The target is a UBX domain-containing protein from Methanomicrobia: MGLSDQNLKESKNYRIMIDSEGIGHIRILRRINLRTLMEIFKDLYMELKKNPEKSPHMRIYVSPSIYEEMSDNMKYFHEFAVSCMDGTFELIIIS

The starting binder is a nanobody, numbered sequentially along its chain: QVQLQESGGGLVQPGGSLRLSCAASGSISSLVYIGWYRQAPGKQREQVATIFNGGKIEYADSVKGRFTISRDNAKNTVYLQMNSLKPEDTAVYYCNAFRLLGRRDLEESWGQGTQVTVSS

Predicted structure:
Amino acid sequence: MGLSDQNLKESKNYRIMIDSEGIGHIRILRRINLRTLMEIFKDLYMELKKNPEKSPHMRIYVSPSIYEEMSDNMKYFHEFAVSCMDGTFELIIIS
Amino acid sequence: QVQLQESGGGLVQPGGSLRLSCAASGSISSLVYIGWYRQAPGKQREQVATIFNGGKIEYADSVKGRFTISRDNAKNTVYLQMNSLKPEDTAVYYCNAFRLLGRRDLEESWGQGTQVTVSS
């Protein structure tokens, strides 16, 4: 499995990729609505499930300013994603 | 597996109203979200309105103030009330649902669509 060379989707607002260890990564680059955030999660989750040898494992990366803009939506999404993935979901706030 | 059936589409004059229904067969108790997309000829499918588990609602900017999404749990039905319709609202409207069936089972369902045409 190659390192970080599988970009599933790119746009001005986000990027989705799977690394060589099979971990999914979502980079939020600009504000998006909750439905789009949920769709990104769904698409990545379904792709990760294609490997029956591993449980899905994801990380989402967002800057502090974008997190504040999405505050309520990000909190809602985080609660859902944690409940869905049982500890293999991580929200990472980075500059 | 949930099956979705839309109804209520039709031809209406600008400024008019329509109410779309999306009837679900099967249980929707594990719903993550349910809502409406639309697709006009030659355009990509776009979000219209969504109800999330817990009751949070989102609308596309182009329909805010004119469209209202609601849910009747007793009837397993989601509605889209469309007021002040414009020619730009002409599209096939699709019902869409996403469910969490246990910790790791996700299911997406799409209806077949219902045509809305706004024309004088």

All structures and binding outcomes here are computed predictions, and none has been tested by experiment.

What does Tyr33Phe do to the nanobody? Tyr33, in CDR1, rests against the target's Arg35 and Met38. The mutant is predicted to bind far more weakly than the starting design, which remains the running best. Phenylalanine keeps the same neighbors, while binder Gln47 loses its hydrogen bond to target Thr36. These small changes do not explain so large a drop.

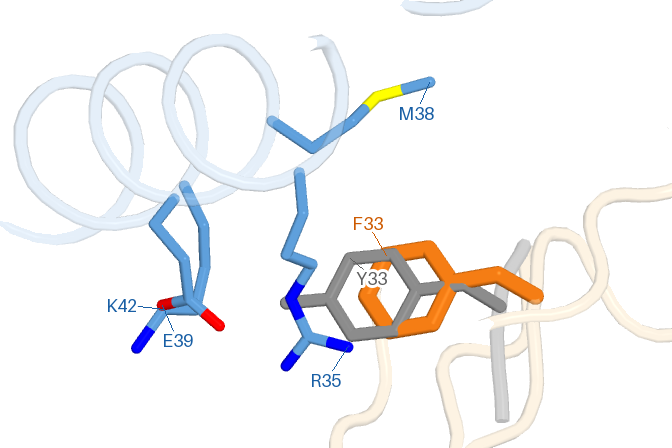
Tyr33Phe beside target Arg35 and Met38, with the old side chain in gray, the new one in orange and target residues in blue. Each close-up shows one of several predicted models, with close polar atoms joined by dashes; a bond that most other predictions lack is treated as absent in the text.

How does Tyr33Asp + Leu106Pro fare? Besides Tyr33, this replaces a CDR3 leucine lying against target Tyr45, Met46 and Cys84. The pair is predicted to impair binding severely, and no reliable pose emerges. Aspartate puts a charge beside a methionine and proline constrains the loop, so either could be responsible.

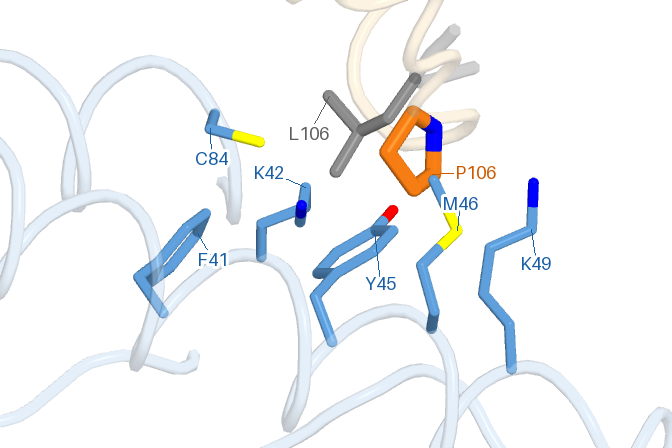
Leu106Pro laid onto the earlier design's pose, near target Tyr45, Met46 and Cys84.

What about Tyr33Met + Glu58Asp + Phe98Tyr? Glu58, in CDR2, touches target Asn33 and Leu34 and hydrogen bonds to the backbone of Leu34 and Arg35. Phe98, in CDR3, leans on target Lys42. This mutant is expected to be a much weaker binder, with no dependable placement. The shorter aspartate may fail to reach the target backbone, though its effect cannot be separated from the others.

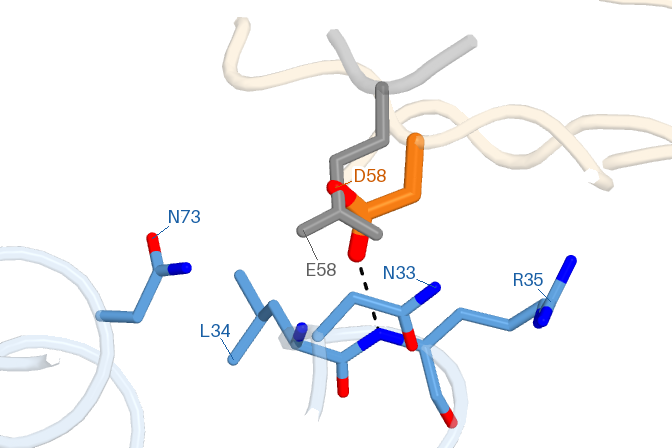
Glu58Asp near target Asn33, Leu34 and Arg35.

Does Lys56Arg + Glu58Leu + Phe98Met help or hurt? Along with Glu58 and Phe98, it changes a CDR2 lysine that touches target Leu34 and hydrogen bonds to Asn73. The mutant is predicted to bind far more weakly, and its position on the target is uncertain. Leucine cannot make glutamate's side-chain hydrogen bonds, which is one plausible cause.

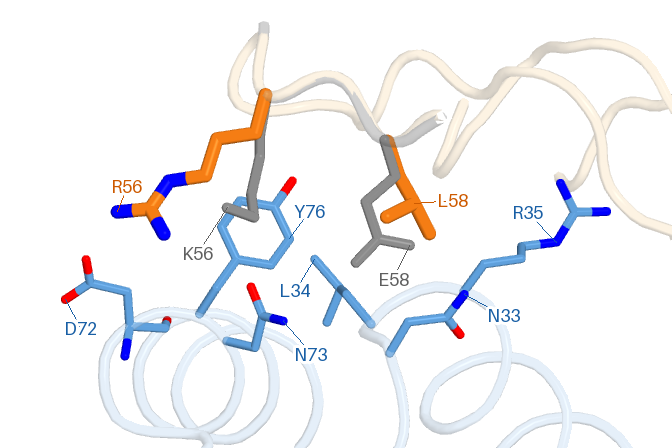
Glu58Leu and Lys56Arg laid onto the earlier design's pose, near target Leu34, Arg35 and Asn73.

What happens with Lys56Gly + Glu108Gln? Lys56 meets target Leu34 and Asn73, while Glu108, in CDR3, forms a salt bridge with target Lys42. Binding is predicted to be much weaker. Gly56 makes no lasting contact, and Gln108 touches Lys42 without the bridge. Binder Phe52 also slips off target Tyr76, and binder Arg104 loses its backbone hydrogen bond to Tyr45. Stripping the side chain from position 56 may loosen CDR2, but neither substitution is tested alone.

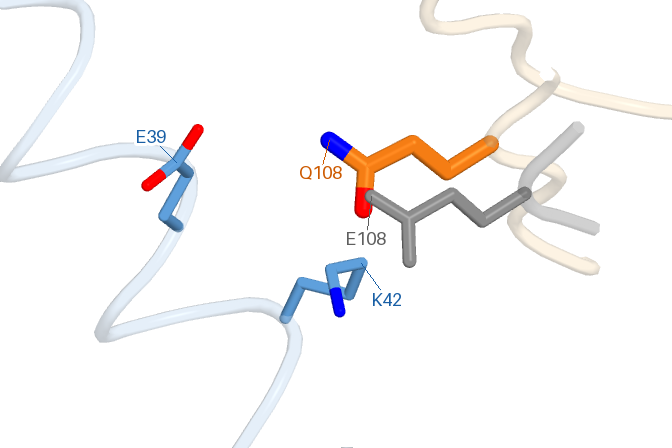
Glu108Gln near target Glu39 and Lys42.

Where does Tyr33Asp + Leu106Trp lead? The old residues cover target Arg35 and Met38, and Tyr45, Met46 and Cys84, respectively. The combination is predicted to impair binding greatly and gives no trustworthy pose. Tryptophan may be too bulky, although the aspartate could be enough to account for the result.

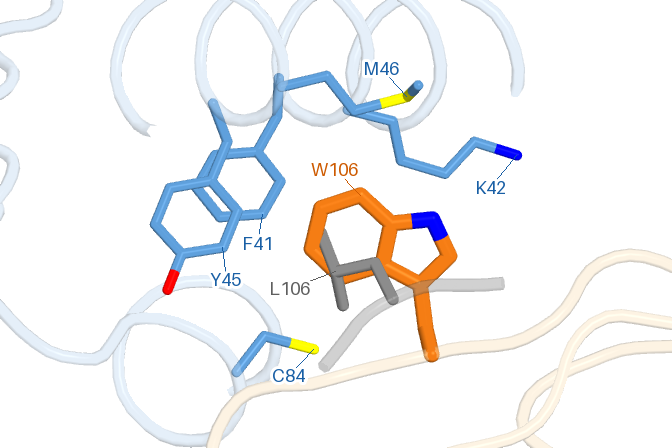
Leu106Trp among target Phe41, Tyr45, Met46 and Cys84.

How about Tyr33Leu alone? It puts a branched aliphatic side chain where the ring meets target Arg35 and Met38. This mutant is predicted to bind more tightly and becomes the running best. Leu33 keeps both neighbors, and binder Phe98 now reaches them too. Binder Thr50 trades its hydrogen bond to Arg35 for packing against it. Since phenylalanine fared poorly, the benefit probably comes from leucine's smaller size and shape, which may let nearby side chains settle closer.

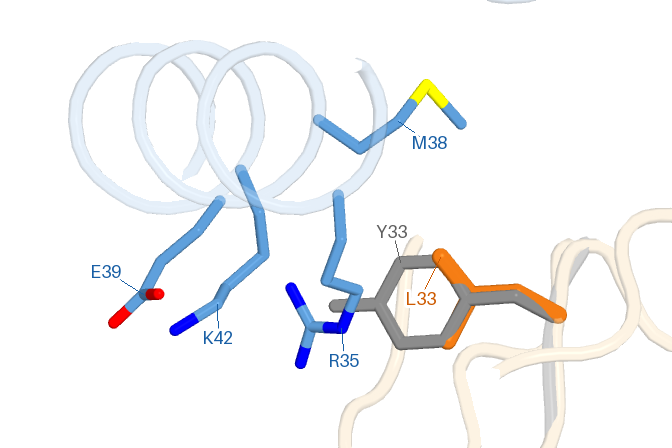
Tyr33Leu beside target Arg35 and Met38.

What does Arg103Trp bring? Arg103, in CDR3, lies against target Asp86. The mutant is expected to be a far weaker binder than the running best. Tryptophan only grazes target Cys84 and Asp86, while binder Leu100 loses Cys84 and binder Gln47 loses its hydrogen bond to Asn33. A flexible, positive side chain seems better suited to this acidic spot than a rigid ring.

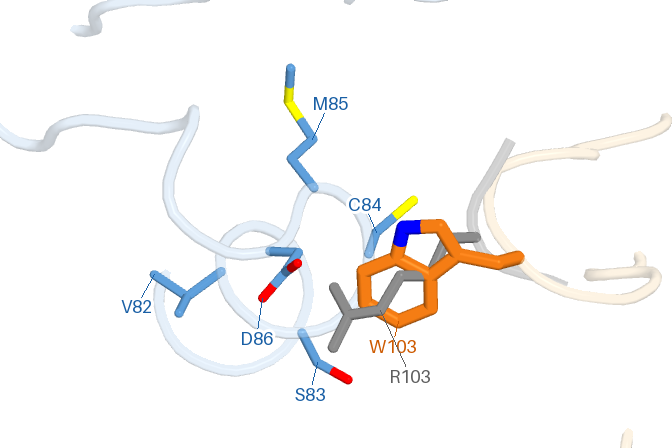
Arg103Trp near target Cys84, Met85 and Asp86.

What is the effect of Thr50Ser + Phe98Thr? Thr50, in CDR2, touches target Arg35, and Phe98 spans Arg35, Met38 and Lys42. Together the substitutions are predicted to impair binding sharply, leaving the pose unresolved. Both shrink a side chain near Arg35, so they may remove too much nonpolar surface.

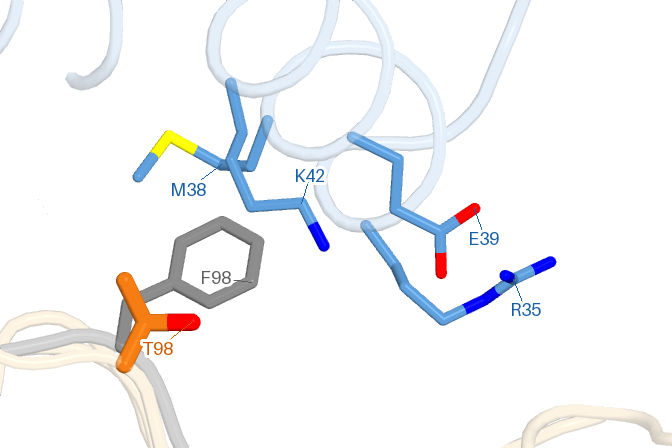
Phe98Thr near target Arg35, Met38 and Lys42.

How does the target respond to Val32Thr + Phe52Asp + Leu106Tyr? Val32, in CDR1, touches target Phe80, and Phe52, in CDR2, covers Leu34, Arg35 and Tyr76. Leu106 now sits against target Phe41, Lys42 and Tyr45. The mutant is predicted to bind much more weakly, without a convincing pose. All three add polar groups at largely hydrophobic contacts, with aspartate perhaps the hardest to bury.

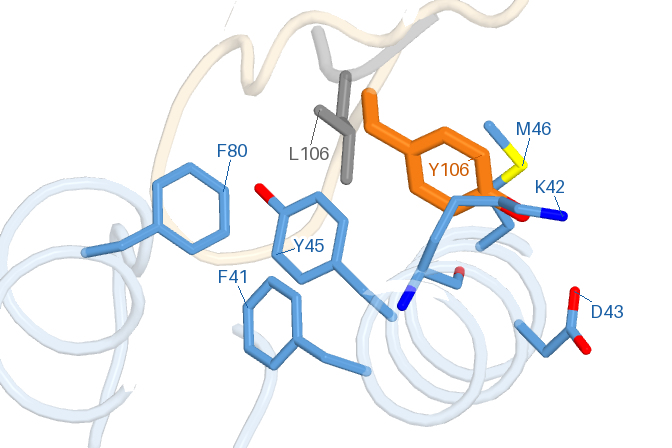
Leu106Tyr laid onto the earlier design's pose, near target Phe41, Lys42 and Tyr45.

And Val32Thr + Phe52Met + Leu106Met? The same residues change, on target Phe80, the patch around Leu34 and the patch around Phe41. This is also expected to be a much weaker binder. Thr32 keeps Phe80 and Met106 extends to Phe80 and Cys84, but Met52 misses Arg35. Binder Gln47 and Thr50 stop packing against that arginine too, and binder Tyr37 loses its hydrogen bond to Glu39. Poorer enclosure of Arg35 may outweigh the added contacts.

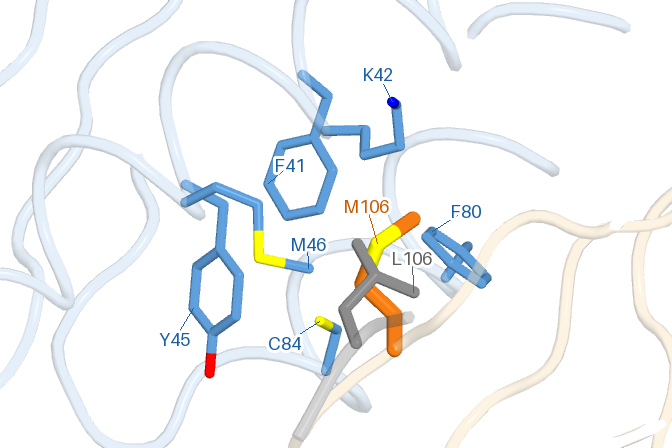
Leu106Met among target Phe41, Tyr45, Phe80 and Cys84.

What does Phe98Leu do on its own? The ring it replaces contacts target Arg35, Met38 and Lys42. The mutant is predicted to bind about as tightly as the running best, which stays in place. Leu98 retains only Lys42, while binder Glu108 gains a salt bridge to Arg35. The ring appears dispensable, perhaps because that bridge compensates.

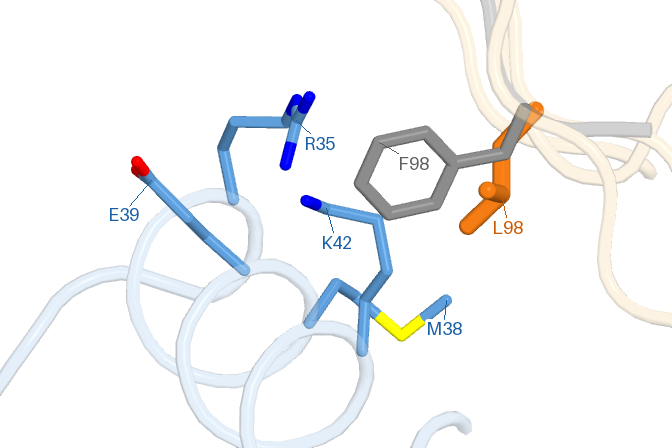
Phe98Leu near target Arg35, Met38 and Lys42.

What comes of Asn53Ser + Lys56Ile? In CDR2, Asn53 hydrogen bonds through its backbone to target Tyr76, and Lys56 contacts Leu34 and Asn73. The pair is predicted to improve binding and joins Leu33 in the running best. Ser53 keeps the backbone bond and adds a side-chain bond to Tyr76. Ile56 gives up Asn73 but nestles against Leu34 and Tyr76. A better fit around the tyrosine probably offsets the hydrogen bonds lost by binder Tyr37 and Gln47, though the credit cannot be divided.

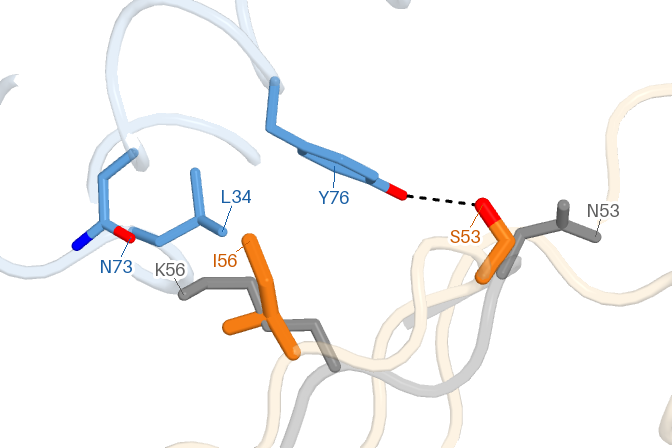
Lys56Ile and Asn53Ser near target Leu34, Asn73 and Tyr76.

How does Phe98Leu + Leu101Thr + Glu108Thr compare? Within CDR3, Phe98 touches target Arg35, Met38 and Lys42, Leu101 has no stable partner, and Glu108 now forms salt bridges with Arg35 and Lys42. The mutant is predicted to bind more tightly, so all three are carried forward. Leu98 rests on Lys42, Thr108 hydrogen bonds to it, and Thr101 remains out of contact. Binder Thr50 regains the packing on Arg35 that it lost in the previous step. The salt bridges seem unnecessary here. Since Phe98Leu was neutral earlier, the gain may come from either threonine or from the combination.

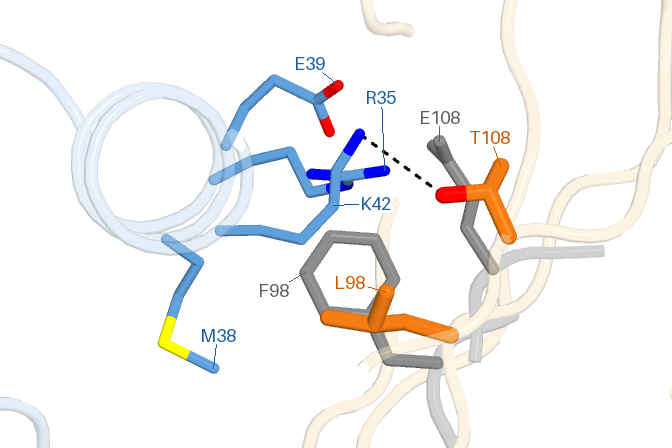
Phe98Leu and Glu108Thr near target Arg35, Glu39 and Lys42.

What follows from Thr101Glu + Leu106Ile? Thr101 has no regular contact, whereas Leu106 now lies among target Phe41, Lys42, Tyr45, Phe80 and Cys84. The mutant is expected to be a far weaker binder than the running best. Ile106 misses Tyr45 and Phe80, and binder Arg103 loses a backbone hydrogen bond to Lys49. Branching closer to the backbone may fit this pocket poorly, although Glu101 could contribute without touching the target.

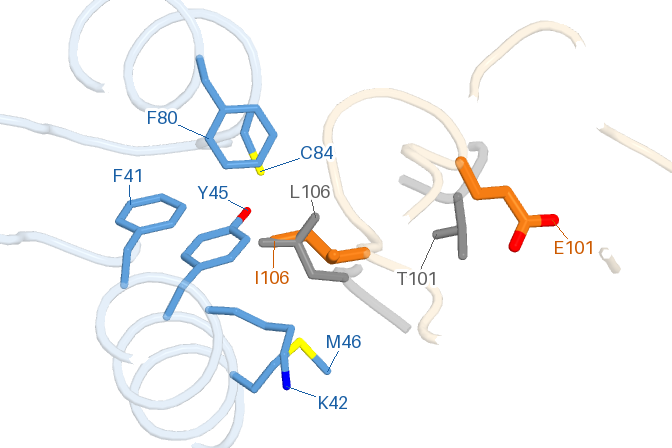
Leu106Ile and Thr101Glu, with target Phe41, Tyr45, Phe80 and Cys84.

What if the substitution is simply Leu106Gly? It removes the side chain from the pocket lined by target Phe41, Tyr45 and Phe80. This is predicted to impair binding heavily. Glycine merely brushes target Met46, and hydrogen bonds from binder Tyr37 to Arg35 and from binder Arg104 to Tyr45 disappear. Binder Leu100 picks up Lys42 and Phe80, apparently without making up the loss. Leu106 probably anchors the loop.

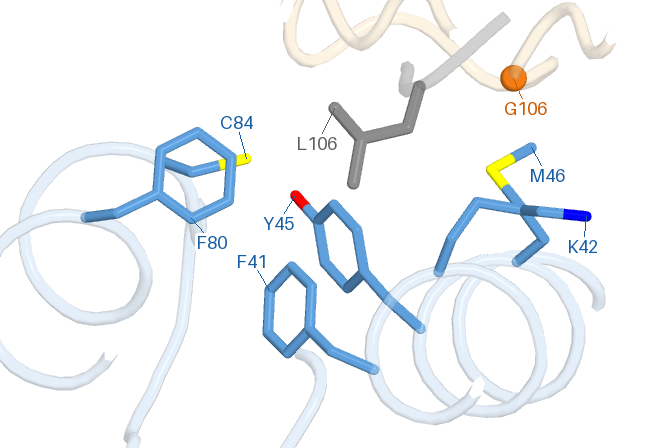
Leu106Gly near target Phe41, Tyr45, Met46 and Phe80.

The best design overall carries Tyr33Leu + Asn53Ser + Lys56Ile + Phe98Leu + Leu101Thr + Glu108Thr. It has a confidently modelled interface and is predicted to bind far more tightly than the starting nanobody.

Its sequence is: QVQLQESGGGLVQPGGSLRLSCAASGSISSLVLIGWYRQAPGKQREQVATIFSGGIIEYADSVKGRFTISRDNAKNTVYLQMNSLKPEDTAVYYCNALRLTGRRDLETSWGQGTQVTVSS

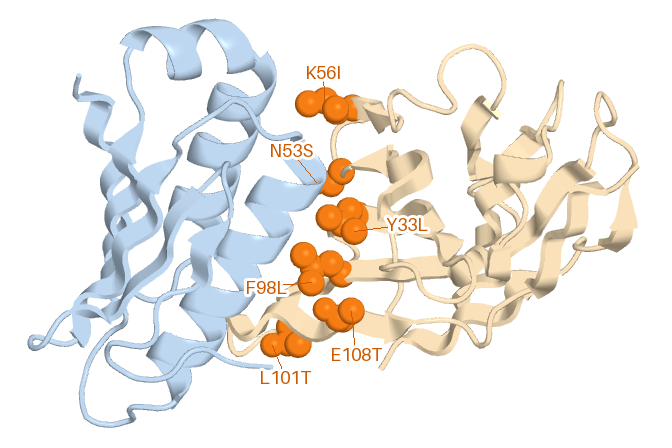
The whole final complex, with the target in pale blue, the binder in pale orange and side chains that differ from the start as orange spheres.

The predictions favor a binder that encloses target Arg35, with a compact leucine at position 33, packing from Thr50 and Phe52, and hydrogen bonds from Tyr37 and Asn96. Next to it, binder Glu58 holds the target backbone, while a small polar residue at 53 and an aliphatic one at 56 suit target Tyr76. In CDR3, the models favor leucine at 106 for the pocket around Phe41, Tyr45 and Phe80, and arginine at 103. Target Lys42 is well served by a hydrophobic residue at 98 and threonine at 108, and target Lys49 pairs with binder Asp105.

The predictions argue most directly against phenylalanine at 33, tryptophan at 103 and glycine at 106. With less certainty, because the substitutions came in combinations, they also discourage changing Phe52 or Glu58, emptying position 56, putting aspartate on hydrophobic contacts and swapping Leu106 even for a close relative.